Q: How does a small protein hold on to a surface where greasy side chains lie among lysines? It has to cover the hydrocarbon while leaving the charges water or a partner. The target is a CpsB/CapC family capsule biosynthesis tyrosine phosphatase from Nonlabens, possibly just one domain of it.

Target sequence: MSKNLKPILAHPERYRYIKSIDAYQDLKDRGFELQLNLLSLTEHYGEDSFQKAKSLLDKGMYEFIGTDAHKPSHLKKIKTIKIKKNQIDSIKKLVENHKLIFNI

Starting 73-residue minibinder: MKKLIEYFAYKDPSDDFIKAAKEIVEELESSSDDDDDDDYYSLVEFLFKLSGNVFYEILLSGGHLIIIYKGIQ

In silico complex, binder last:
Amino acid sequence: MSKNLKPILAHPERYRYIKSIDAYQDLKDRGFELQLNLLSLTEHYGEDSFQKAKSLLDKGMYEFIGTDAHKPSHLKKIKTIKIKKNQIDSIKKLVENHKLIFNI
Amino acid sequence: MKKLIEYFAYKDPSDDFIKAAKEIVEELESSSDDDDDDDYYSLVEFLFKLSGNVFYEILLSGGHLIIIYKGIQ
Repeated sequence: MSKNLKPILAHPERYRYIKSIDAYQDLKDRGFELQLNLLSLTEHYGEDSFQKAKSLLDKGMYEFIGTDAHKPSHLKKIKTIKIKKNQIDSIKKLVENHKLIFNI
Repeated sequence: MKKLIEYFAYKDPSDDFIKAAKEIVEELESSSDDDDDDDYYSLVEFLFKLSGNVFYEILLSGGHLIIIYKGIQ
């Protein structure tokens, strides 16, 4: 791994071998950044991934968002996602990270 | 929708996906604010209000960010 690269883990909420929030924190302490897959918040990938995604989002542990959407049904599910008032600051941070990294 | 076209060329999306994505954007551009006492907010509406450019990028290029370390997992 290059010394100047920031490793980003995609959909870490789907990794079945990670069993606790402390394990995700250990990854972040080692320099990994986390990307939320929005379909996880729709239960598309099952309850385990959904609960992990919700917990990580509540704790502000993600840096980026993606969808991996490629079908109209995926977009329909994403449209139904609700967020709570206490998650707003975490979402704002994610948007700022996207702006900074991709110059958008 | 130039950014939609650039994203879809990368992902090879179907015409149905493109149509569905355009319908979501058109719906968000024309939507009125809903007041809701439940402290729940529509994620896509909130993202769109914060930044339309980031919303497009997130909606259409989600797997895009994982390229560097996709093989670590």

A: All structures and outcomes here come from computed interfaces, with no affinity measured. Each variant is built on and compared with the incumbent, the best design so far. Mutated residues belong to the binder, and the residues they contact belong to the target.

Q: What do D16E and A20E do in the first helix? D16 grazes target P72, and A20 rests on it.

A: The pair is predicted to be tolerated, leaving the incumbent in place. Both glutamates pack on P72, and E20 also reaches L75 and K76, but the longer reach brings no evident advantage.

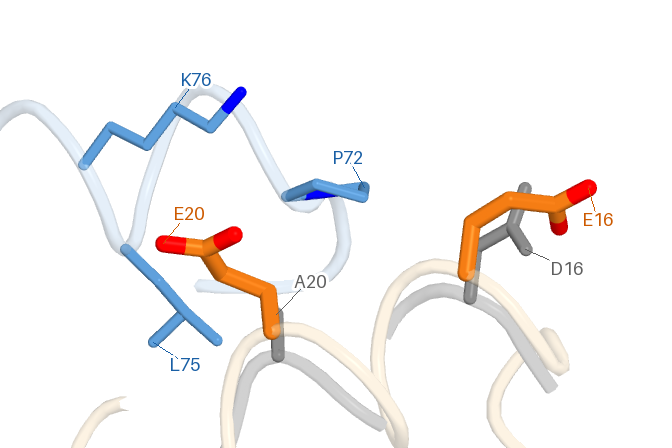
Binder mutations A20E and D16E beside target P72, L75 and K76, with old side chains gray, new ones orange and target residues blue. Throughout, dashed lines are the polar contacts of just the one model drawn; the text follows the consensus of the predictions, so the two can differ.

Q: And K11Y with V44T? Loop residue K11 forms a salt bridge with target D68, while V44, in the second helix, packs on I78 and K79.

A: The ranking holds level, so neither is kept. Y11 finds no steady partner, suggesting the bridge is dispensable. Threonine, shaped much like valine, retains I78.

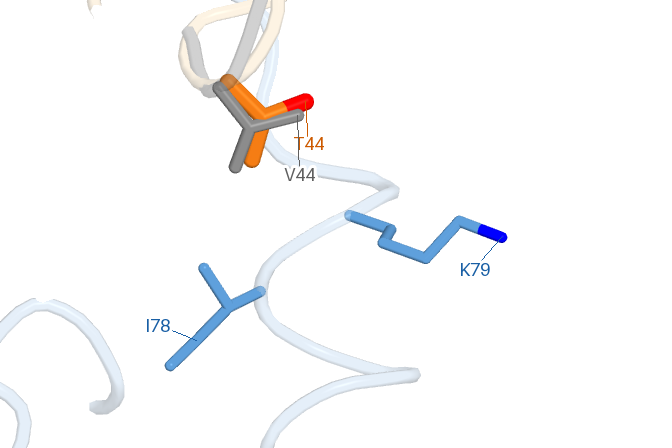
V44T beside target I78 and K79.

Q: F46 lies against target I83, I88, I91 and K92, and strand residue I66 against A10. What of F46Y with I66V?

A: The calculation is indifferent, and the incumbent stays. Y46 keeps the same partners, presumably because the ring survives, while V66 only brushes I8.

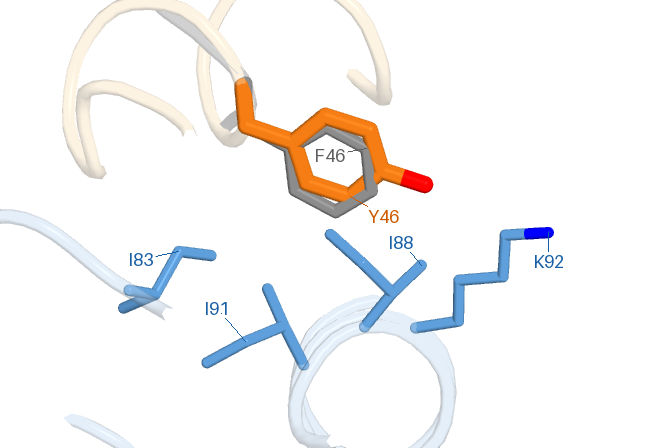
F46Y among target I83, I88, I91 and K92.

Q: What about F55L in the third helix, with I67L and K70E in the second strand? None of the old residues has a steady target contact.

A: This variant ranks higher and becomes the incumbent. L67 skims target K6, P7 and I8, E70 skims N4, and L55 has no partner. An acid may suit this lysine-bearing edge, but such faint contacts explain little, and no mutation can be credited alone.

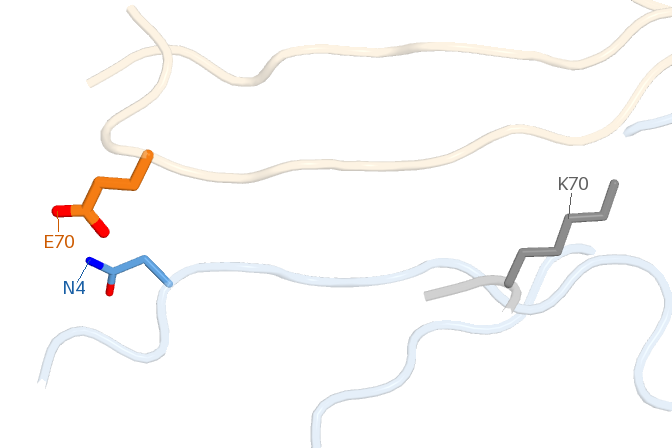
K70E near target N4, with the old binder laid onto the new pose.

Q: L43 nestles among target L38, I81, I83 and I91, with a backbone hydrogen bond to I81. L65 grazes Q35. How do L43N and L65F fare?

A: They are predicted to be severely damaging, and no reliable binding arrangement emerges. Putting a polar amide in that oily pocket is the likely cause, though F65 may contribute.

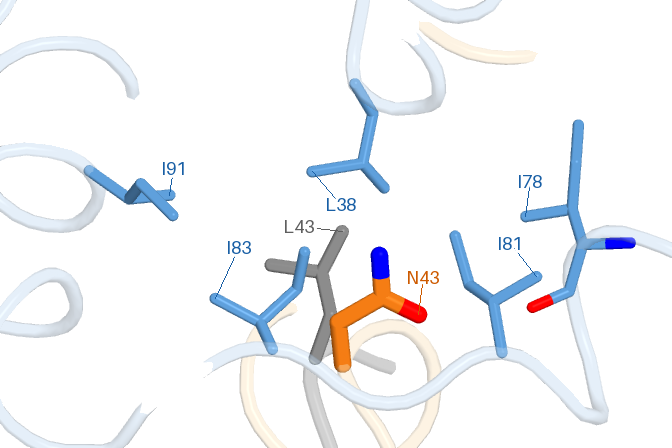
L43N among target L38, I78, I81, I83 and I91.

Q: F17 covers target A69, H70, K71 and L75, and I58 meets I65. What follows from F17W and I58L?

A: A predicted loss. W17 gives up K71, and although L58 keeps I65, binder E57 loses its hydrogen bond to H98 and its packing on F102. Either the bulkier ring or the altered branching could shift the fit.

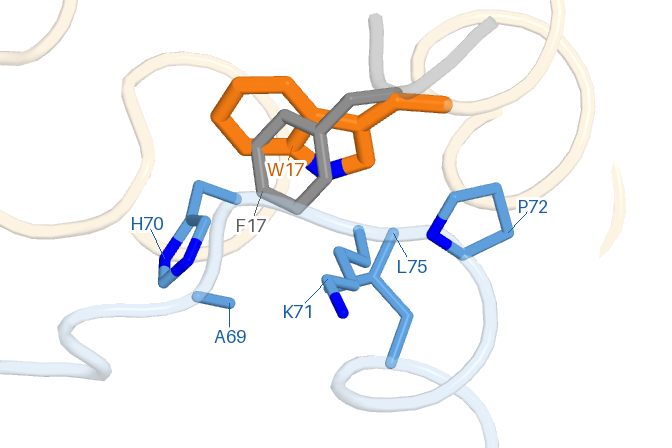
F17W beside target A69, H70, K71, P72 and L75.

Q: And A20V with L50I, where A20 touches target P72 and L50 lies on K92 and V95?

A: They rank alongside the incumbent and are not kept. V20 adds L75, while I50 loses K92 and binder V54 loses its packing, so the changes may cancel.

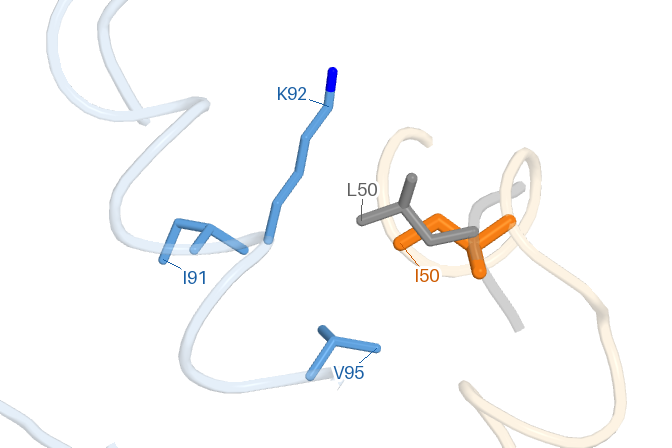
L50I near target I91, K92 and V95.

Q: E27 pairs with the charge of target K79. E57 hydrogen-bonds to H98 and packs on F102 and I104, while L59 brushes T67, L75 and I78. What about E27Q, E57H and L59T?

A: The calculation disfavors them. Q27 reduces the salt bridge to a hydrogen bond, H57 merely packs on H98, and T59 grazes only T67. Weaker polar pairing is a plausible reason, but the blame cannot be divided.

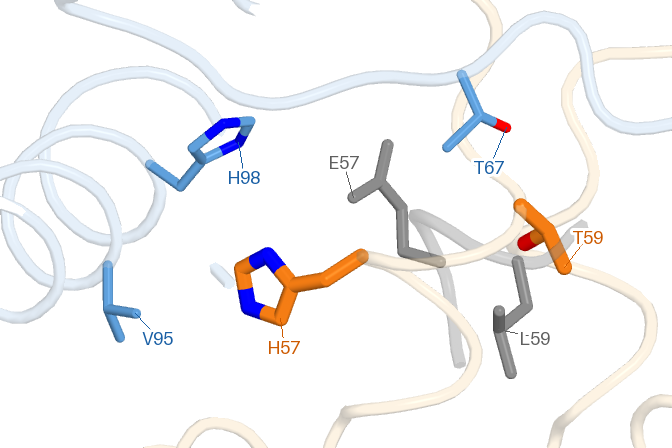
E57H and L59T near target T67, V95 and H98, with the old binder laid onto the new pose.

Q: Suppose D16G comes with E57I? D16 skims target P72, and E57 engages H98, F102 and I104.

A: This is expected to hurt. G16 still skims P72, but I57 keeps only I104. The missing H98 hydrogen bond may matter again, though glycine could also loosen the helix.

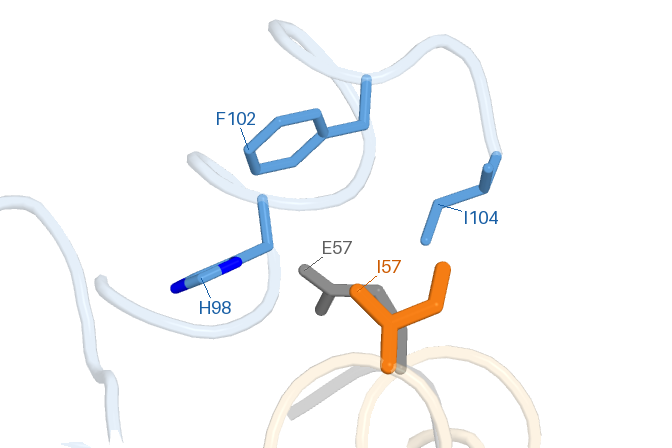
E57I beside target H98, F102 and I104.

Q: K3, in the first strand, touches target I101, and F46 sits on I83, I88, I91 and K92. What do K3Y and F46Y bring?

A: No clear predicted change, so the incumbent stands. Y3 adds L100, while Y46 loses K92 but keeps the isoleucines. Either ring seems to serve at 46.

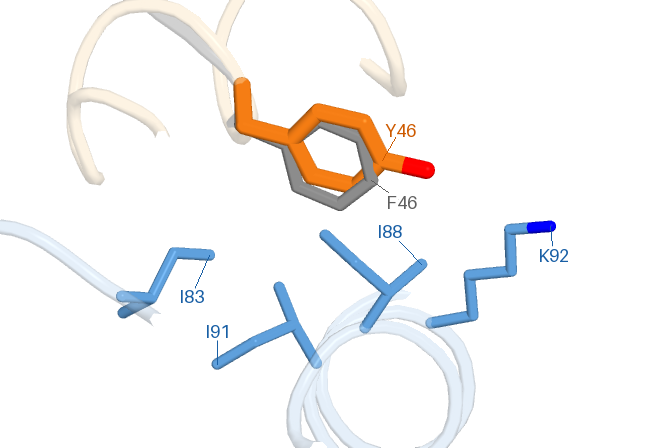
F46Y among target I83, I88, I91 and K92.

Q: Y41 bonds backbone to backbone with target I83 and packs on I83, K85 and I88. I68 touches L5, and E70 grazes N4. What of Y41V, I68T and E70S?

A: All together are predicted to be tolerated, but are not adopted. V41 loses I88 yet keeps the backbone bond, which needs no ring. T68 makes only light contacts, and S70 gains a backbone bond to N4, perhaps compensating.

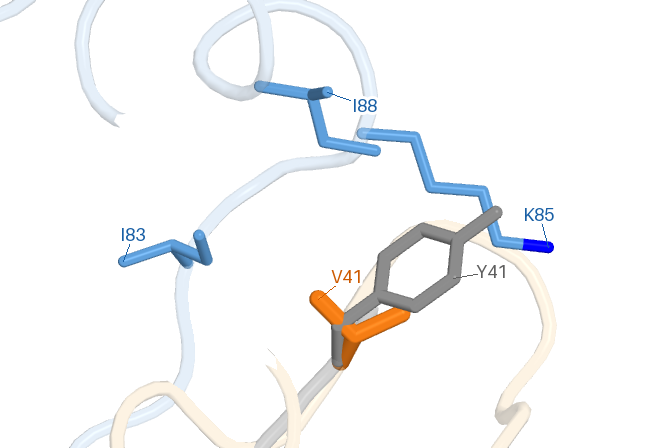
Y41V beside target I83, K85 and I88.

Q: V44 now rests on target K79, and loop residue S51 brushes V95 and K99. How about V44D and S51Q?

A: The variant ranks far lower, with no trustworthy model of the complex. Despite the nearby lysine, aspartate may be costly to strip of water beside target I78, where uncharged threonine was tolerated. Q51 could also be responsible.

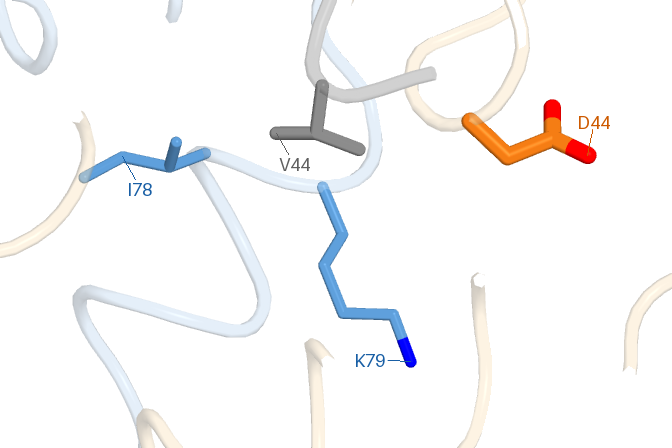
V44D near target I78 and K79, with the variant laid onto the earlier design's pose.

Q: What happens with Y10H and F17I? Loop residue Y10 touches target H70, and F17 spans A69, H70, K71 and L75.

A: The prediction is about even, and nothing carries forward. H10 has no steady partner, while I17 trades A69 for P72. An aromatic ring appears unnecessary at 17.

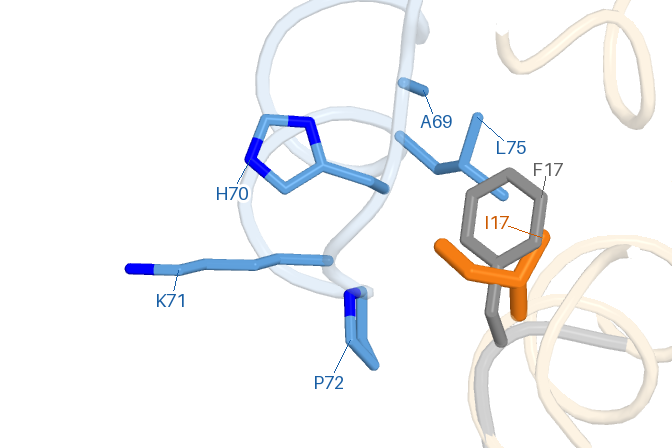
F17I beside target A69, H70, K71, P72 and L75.

Q: And F17A, at that same patch, with L65N, where the leucine grazes target Q35?

A: That is a predicted loss. A17 retains only H70 and K71, and N65 makes no lasting contact. Alanine may be too small, or asparagine may suit the strand poorly.

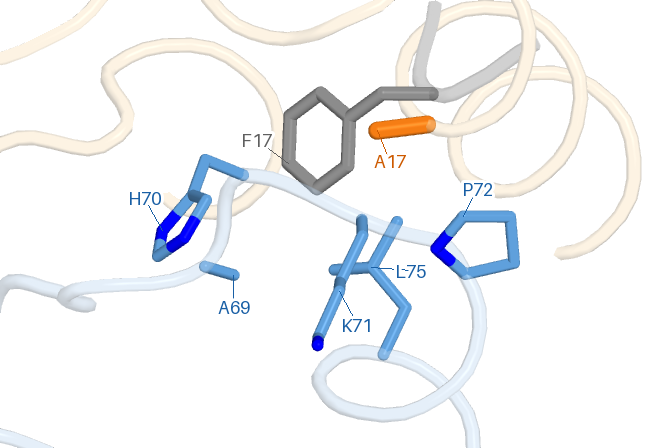
F17A beside target A69, H70, K71, P72 and L75.

Q: What about F17V there, with G71E? G71, in the second strand, has no steady partner.

A: The calculation favors this pair, making a new incumbent. V17 touches only H70 and K71, as alanine did, so its contacts hardly explain the gain. E71 forms a backbone bond with target N4, possibly securing the strand pairing, and binder K2 and L4 gain packing on N97 and I101, respectively.

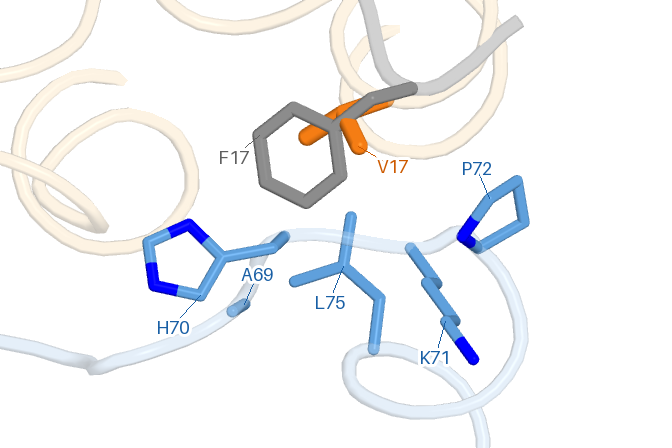
F17V beside target A69, H70, K71, P72 and L75.

Q: Y10 now hydrogen-bonds to target D68, L59 packs on L75, and E70 lies against K3 and L5. What of Y10E, L59M and E70L?

A: They rank lower. M59 keeps L75 and adds a backbone hydrogen bond to T67, but E10 loses its partner and L70 only brushes K3 and N4. Placing an acid near target D68 and removing one near target K3 could both be unfavorable.

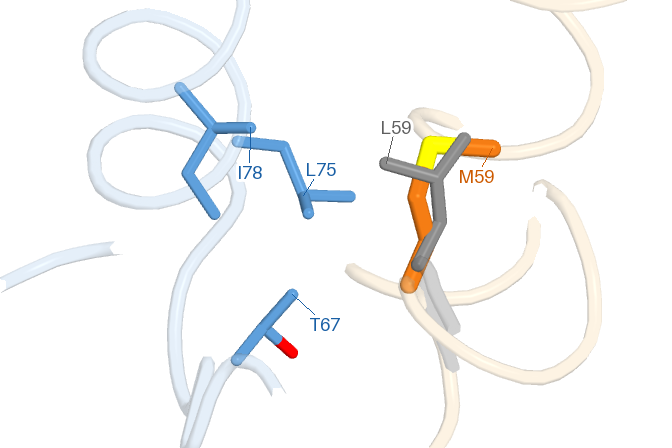
L59M near target T67, L75 and I78.

Q: A20 rests on target P72, and loop residue Y40 on K82 and K84. How do A20E and Y40G fare?

A: They are predicted to be advantageous, and both enter the incumbent. E20 spans P72, L75 and K76, bringing an acid near a lysine, while G40 just skims K82 and I83. A20E was neutral earlier alongside D16E, so glycine's flexibility may be what helps.

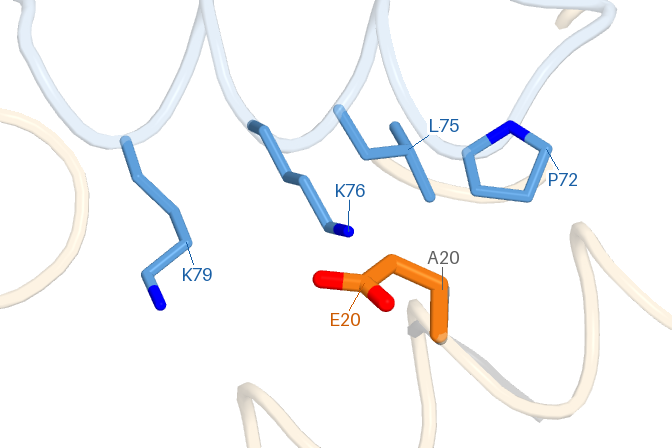
A20E beside target P72, L75, K76 and K79.

Q: N53 touches target I104, E57 bonds to H98 and packs on F102, and H64 has no steady partner. What about N53K, E57F and H64I?

A: A large predicted loss. F57 packs on H98, F102 and I104 but cannot keep the hydrogen bond. K53 only grazes I104, and I64 finds no partner. Every variant replacing E57 ranks lower, which suggests the glutamate matters, although each carries other mutations.

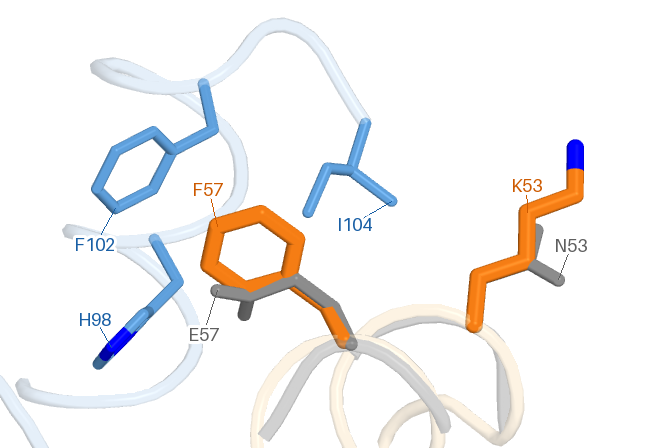
E57F and N53K beside target H98, F102 and I104.

Q: And D16E with G40Y? D16 packs on target P72, and G40 skims K82 and I83.

A: These are expected to hurt. E16 keeps P72 and Y40 regains K82 and K84, but binder S61 loses a hydrogen bond to T67. Since D16E was tolerated in the earlier pair, this supports a preference for glycine at 40 without proving it.

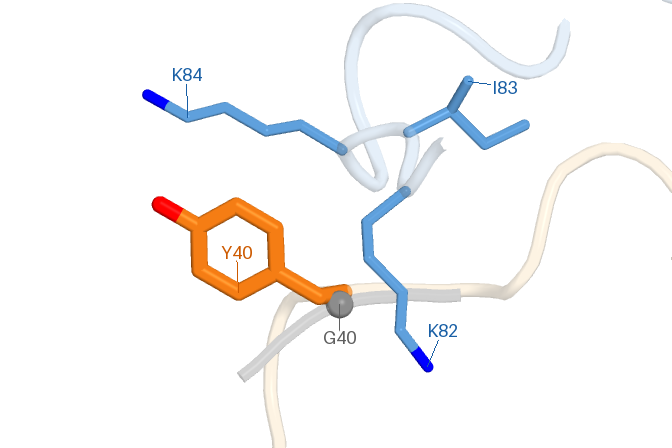
G40Y beside target K82, I83 and K84.

Q: Which design ranks highest overall?

A: The incumbent carrying F17V, A20E, Y40G, F55L, I67L, K70E and G71E. It ranks far above the start, with a confidently predicted interface.

Its sequence: MKKLIEYFAYKDPSDDVIKEAKEIVEELESSSDDDDDDDGYSLVEFLFKLSGNVLYEILLSGGHLILIYEEIQ

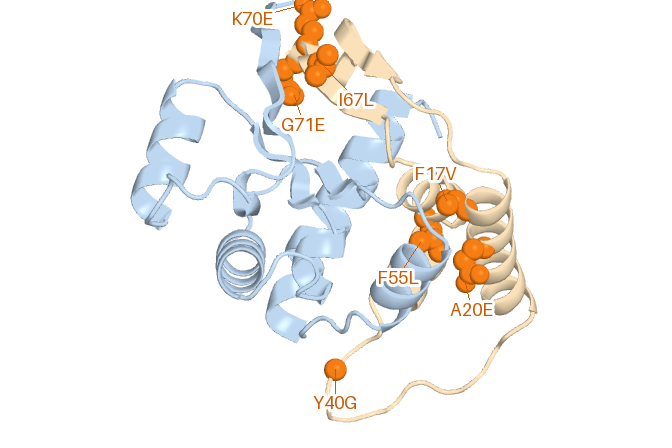
The final complex, with the target pale blue, the binder pale orange and side chains that differ from the start as orange spheres.

Q: What does this target want from a binder?

A: The predictions favor a hydrophobic center, with binder L43 among target L38, I81, I83 and I91, an aromatic ring at 46, and a small uncharged residue at 44. Backbone bonds hold binder 41 and 43 to target I83 and I81, and binder 67, 69 and 71 to target I8, K6 and N4.

Around these, they favor binder glutamates: E57 bonded to target H98, E27 paired with K79, and E20 and E70 near lysines. A branched aliphatic residue suffices at binder 17, and glycine appears to suit 40.

With the caution that mutations come in groups, they argue against a polar residue at binder 43, an acid at 44, tryptophan or alanine at 17, and trading the hydrogen bond of E57 for packing alone.